# Side-chain changes in a minibinder for a Sphingomonas DUF6916 family protein

Target sequence: MLTVEDFTPHVGTEFVVRADDFEDRLTLVEAVASRRAPPEGLRHAFSLIFDGIRDDAMITNMIEFDHPVMGAQMMTPSAIGHSPTGGFRYEVLFN

Starting binder sequence: SLREELREIVEANPDPREMRREIRDLVATDQGERGGIYEFPSVRVEFMVPPQLPDQIPLNVERRPR

The target is a DUF6916 family protein from Sphingomonas, or possibly one domain of it. The site spans strands bearing Met74, Met75, Glu91, Leu93 and Phe94, and loops bearing Ser34, Arg35, Arg36, Thr76 and Asn95. The 66-residue binder meets it with helix 2, strand 3 and loop residues.

Every structure and outcome here is computed, with nothing measured in a laboratory. Each mutant is compared with the parent sequence, the best design so far, and a change is carried forward only where stated.

## D25Q

Is the D25Q mutant a predicted upgrade or downgrade for binding?

Result: A large downgrade. In binder helix 2, Asp25 forms a salt bridge with target Arg35 and hydrogen bonds with its backbone and with Ser34. The mutant cannot be placed reliably on the target, suggesting that longer, neutral glutamine is a poor substitute for a short carboxylate.

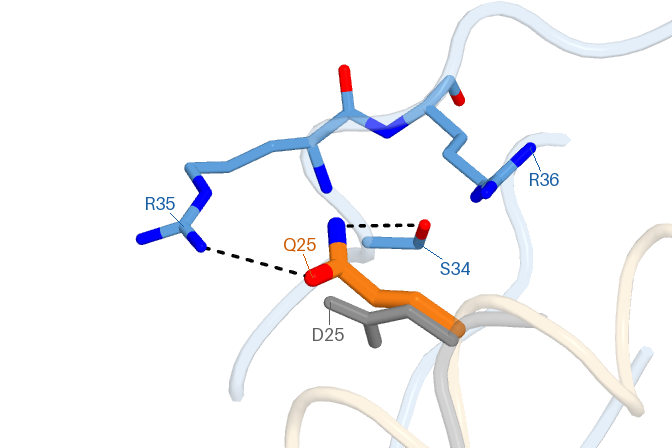
D25Q is shown with the old side chain in gray, the new one in orange, and target Ser34, Arg35 and Arg36 in blue. Throughout, dashed lines are the polar contacts of just the one model drawn; the text counts only contacts that most of the models share.

## L26M

What does L26M do to predicted binding?

Result: Nothing notable. Leucine and methionine at this helix 2 position both rest against target Arg36, so either hydrophobic side chain seems adequate.

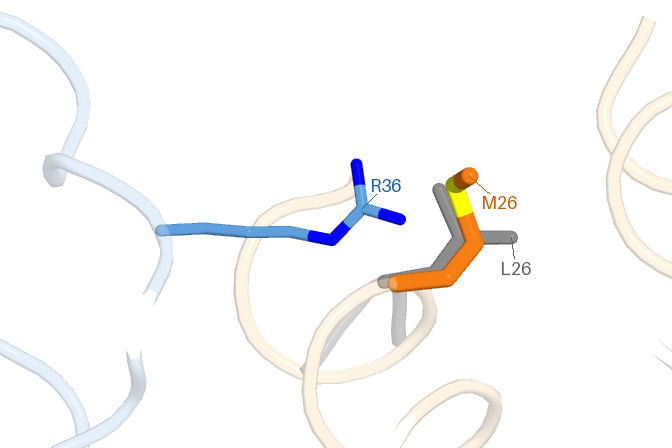
L26M is shown with target Arg36.

## D25H

Should I prioritize D25H when choosing binders to make?

Result: No; predicted binding falls. Without binder Asp25 facing the target's Ser34 to Arg36 loop, the docking is again uncertain. Histidine and glutamine both add bulk and remove negative charge, and either difference could matter beside this basic loop.

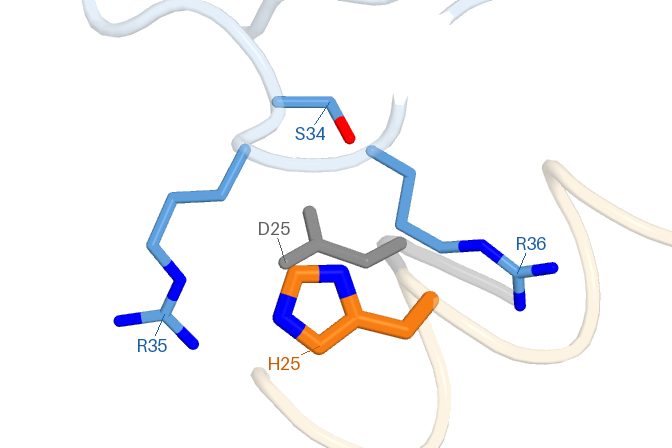
D25H is shown with target Ser34, Arg35 and Arg36.

## L59R

Is L59R expected to be an upgrade or a downgrade for binding?

Result: A large downgrade. Leu59, in binder strand 3, hydrogen bonds through its backbone to target Ser78. Long, charged arginine may fit poorly here, but the mutant's placement is too uncertain to show why.

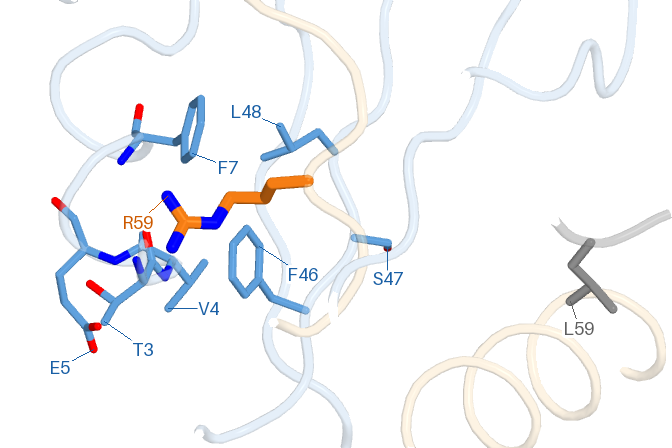
The L59R mutant is overlaid on the parent's pose, with target residues including Phe46, Ser47 and Leu48.

## R20Y

What does R20Y do to modelled binding?

Result: It strengthens it. Arg20, in binder helix 2, touches target Ile80 and forms a salt bridge with Glu91. Tyrosine instead lies against Glu91 and hydrogen bonds to it, perhaps making a snugger partner. Binder Thr29 and Leu59 gain packing against target Arg36 and Leu93, respectively, while binder Asp25 loses its hydrogen bond to target Ser34. R20Y joins the parent sequence.

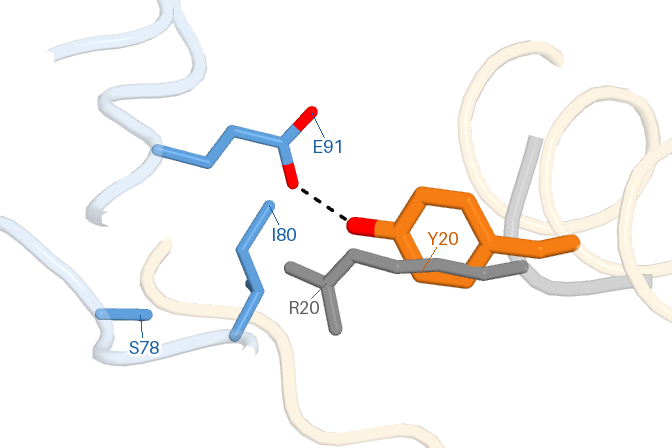
R20Y is shown with target Ser78, Ile80 and Glu91.

## D55F

Does D55F deserve priority among binders to make?

Result: No; predicted binding falls. Asp55, in a binder loop, forms a salt bridge with target Arg43 and a backbone hydrogen bond with Asn95. Phenylalanine keeps the backbone bond and leans on Asn95, but the salt bridge goes, as does binder Leu59's packing against target Leu93. New contacts appear elsewhere, so the cause is unclear; a large nonpolar ring may not suit this polar spot.

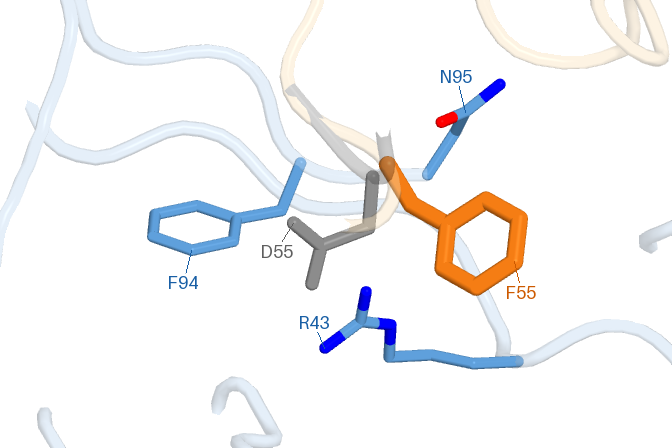
D55F is shown with target Arg43, Phe94 and Asn95.

## L59W

For predicted binding, is L59W an upgrade or a downgrade?

Result: A large downgrade. Tryptophan keeps this strand 3 position's contacts with target Ser78 and Leu93, and adds packing and a hydrogen bond with Glu91. These contacts do not explain the drop, though tryptophan, like arginine, may be too large.

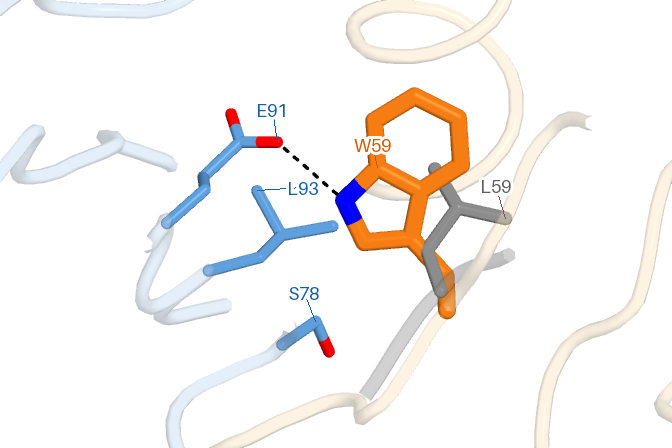
L59W is shown with target Ser78, Glu91 and Leu93.

## Q56L

What is Q56L expected to do to binding?

Result: It weakens it greatly. Gln56, in a binder loop, nestles against target Met75 and Phe94 while hydrogen bonding to the backbone of Met74 and Thr76. Leucine retains the packing but cannot make those bonds, which points to the amide as the important feature.

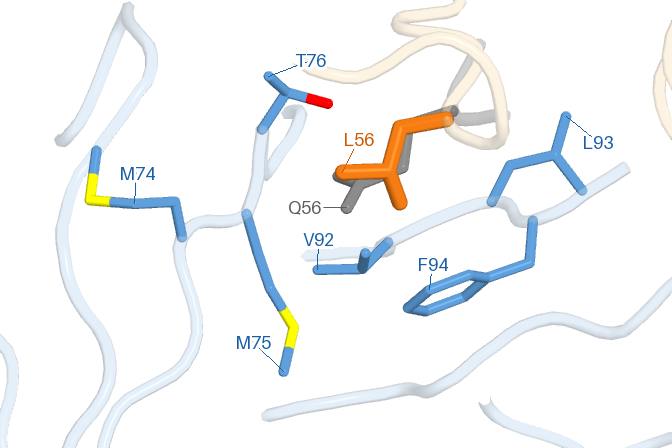
Q56L is shown with target Met74, Met75, Thr76 and Phe94.

## A28L

Should I put A28L high among the binders to make?

Result: No; computed binding falls. Ala28, in binder helix 2, sits against target Leu93, whereas leucine meets Ala45 instead. Binder Asp25 loses packing with target Ser34 and its bond to the Arg35 backbone, and binder Ile57 loses packing with target Leu93. The added bulk probably disturbs the surrounding fit.

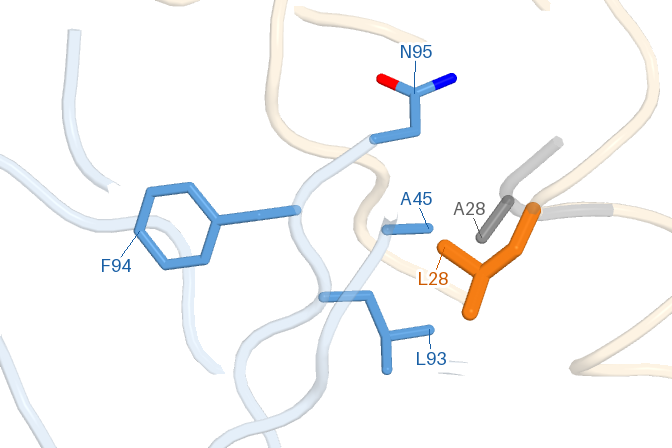
A28L is shown with target Ala45, Leu93, Phe94 and Asn95.

## Q56F

Is the Q56F mutant a step up or down in predicted binding?

Result: A large step down. No dependable bound arrangement emerges. Like leucine, phenylalanine lacks the amide that ties this binder loop to the backbone of target Met74 and Thr76, a likely reason for both losses.

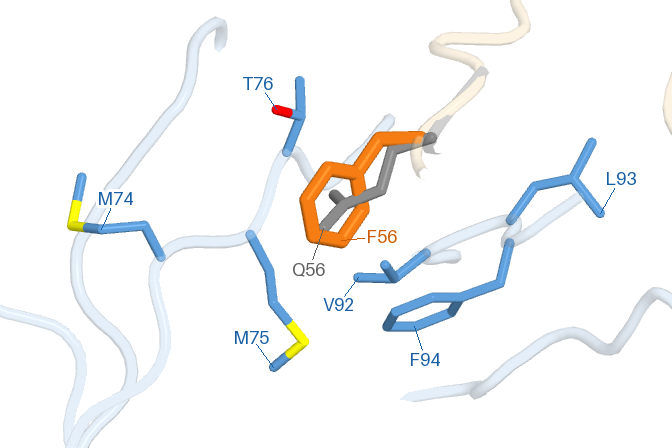
Q56F is shown with target Met74, Met75, Thr76 and Phe94.

## L59H

What does L59H do to computed binding?

Result: It holds about steady. Histidine in strand 3 keeps leucine's contacts with target Ser78 and Leu93, and adds packing and a hydrogen bond with Glu91. Tryptophan makes the same contacts, so histidine's smaller size may be why it is tolerated.

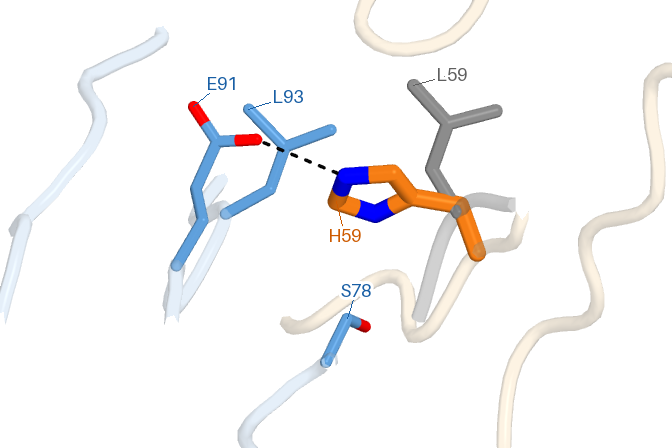
L59H is shown with target Ser78, Glu91 and Leu93.

## L53N

Should I prioritize the L53N mutant?

Result: No; predicted binding falls sharply. Leu53, in a binder loop, covers target Met62, Met74 and Met75, while asparagine reaches only Met62. This methionine patch appears to need a hydrophobic partner.

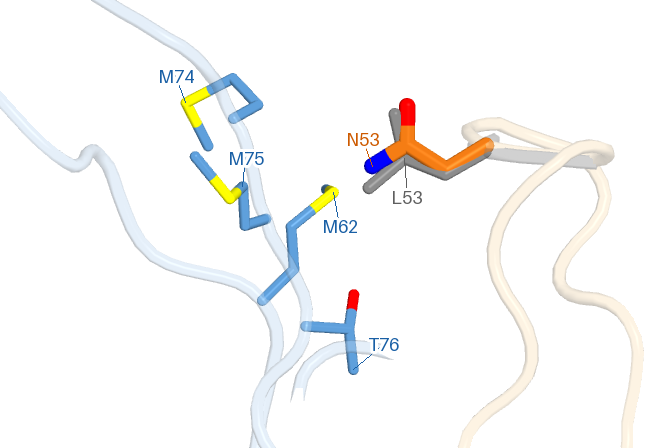
L53N is shown with target Met62, Met74, Met75 and Thr76.

## I57L

Is I57L an upgrade or a downgrade in modelled binding?

Result: Neither; a sideways move. Both isomers pair the strand 3 backbone with target Leu93 and touch Leu93 and Asn95. New backbone hydrogen bonds from binder Asp55 and Gln56 to target Arg43 and Asn95, respectively, bring no evident benefit.

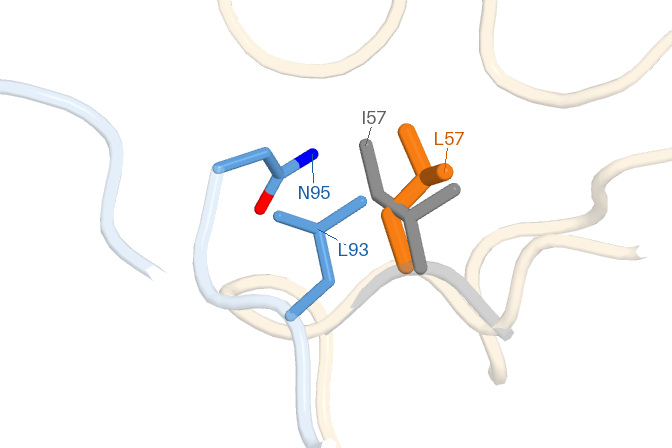
I57L is shown with target Leu93 and Asn95.

## E18Y

How does E18Y affect predicted binding?

Result: It stays about the same. Glu18, in binder helix 2, forms a salt bridge with target Arg35, whereas tyrosine finds no lasting partner on the target. Binder Glu22 and Asp25 also lose their bridges to Arg35. These charge pairs seem dispensable, so Asp25 may matter more for its fit and hydrogen bonding.

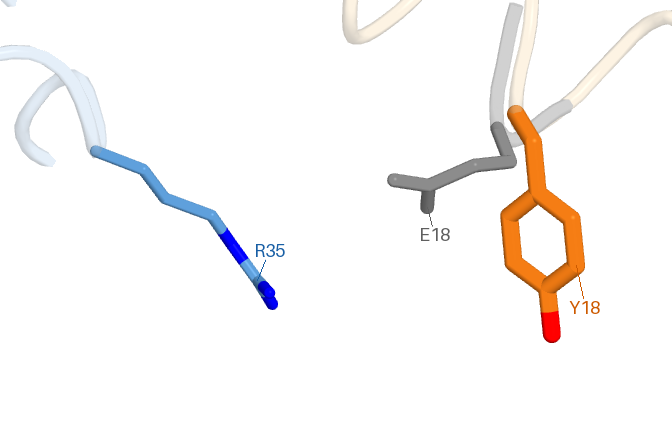
E18Y is shown with target Arg35.

## P58V

Is P58V worth prioritizing?

Result: Yes; predicted binding rises. Proline and valine in strand 3 both contact target Thr76. Elsewhere, binder Glu5 gains a salt bridge with target Arg36, binder Thr29 a hydrogen bond with target Ser34, and binder Asp55 packing with target Phe94. Valine generally suits strands better than proline and may let the binder settle more closely. P58V joins R20Y in the parent sequence.

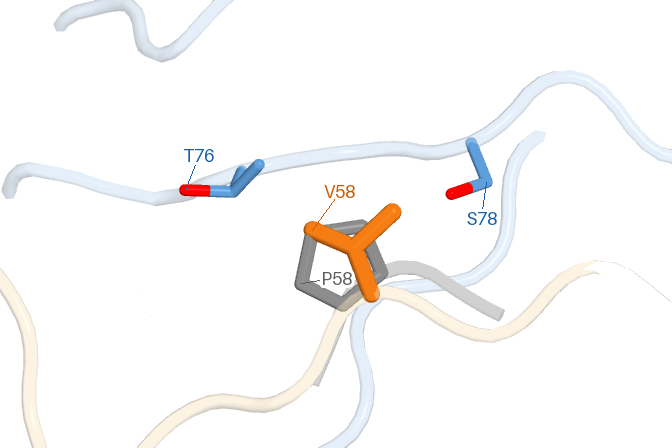
P58V is shown with target Thr76 and Ser78.

## D55Q

Is D55Q a predicted upgrade or downgrade for binding?

Result: Neither. Glutamine keeps this loop position's backbone bond with target Asn95 but gives up the contacts with Arg43 and Phe94. The salt bridge thus looks optional, and its loss alone is unlikely to explain D55F.

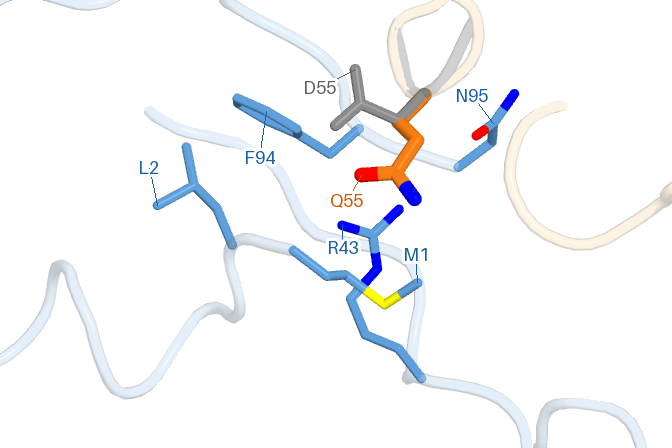
D55Q is shown with target residues including Arg43, Phe94 and Asn95.

## I57T

What does I57T do to predicted binding?

Result: It strengthens it. Threonine preserves isoleucine's backbone pairing and packing with target Leu93 and adds a hydrogen bond to Asn95. Binder Leu53 also gains contact with target Thr76, and binder Gln56 a backbone bond to target Asn95. Since leucine brings no gain at this strand position, the hydroxyl is the likely advantage. I57T joins the parent sequence.

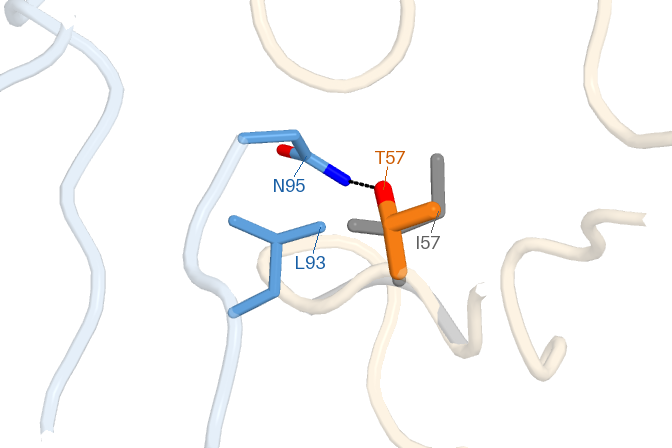
I57T is shown with target Leu93 and Asn95.

## A28S

Should I favor A28S when choosing binders to make?

Result: No particular reason to; predicted binding is essentially unchanged. Serine, like alanine, tucks against target Leu93. Together with A28L, this suggests that small size matters more than polarity at this helix 2 position.

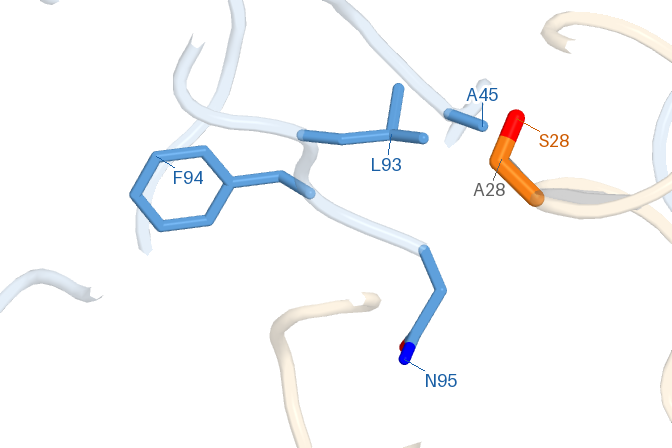
A28S is shown with target Ala45, Leu93, Phe94 and Asn95.

## What this target wants from a binder

The best design carries R20Y, P58V and I57T, and is predicted to bind far better than the starting binder.

Final sequence: SLREELREIVEANPDPREMYREIRDLVATDQGERGGIYEFPSVRVEFMVPPQLPDQTVLNVERRPR

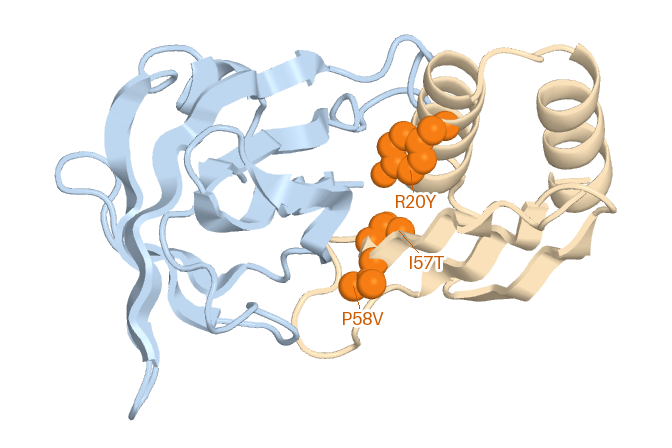
The final complex shows the target in pale blue and the binder in pale orange, with the side chains changed by R20Y, I57T and P58V as orange spheres.

In binder helix 2, the predictions favor Tyr20 against target Glu91, a short aspartate at position 25 against the target's Ser34 to Arg36 loop, and a small residue at position 28 over target Leu93. In the binder loop, they favor hydrophobic Leu53 on the target's methionine patch and the Gln56 amide bonded to the target backbone. In strand 3, they favor Thr57 with its hydrogen bond to target Asn95, valine over proline at position 58, and a medium-sized leucine or histidine at position 59.

The predictions argue against glutamine or histidine at binder position 25, added bulk at 28, a polar asparagine at 53, phenylalanine at 55, hydrophobic replacements at 56, and arginine or tryptophan at 59. Salt bridges to target Arg35 and Arg43 appear less important, and extra contacts alone do not ensure better predicted binding.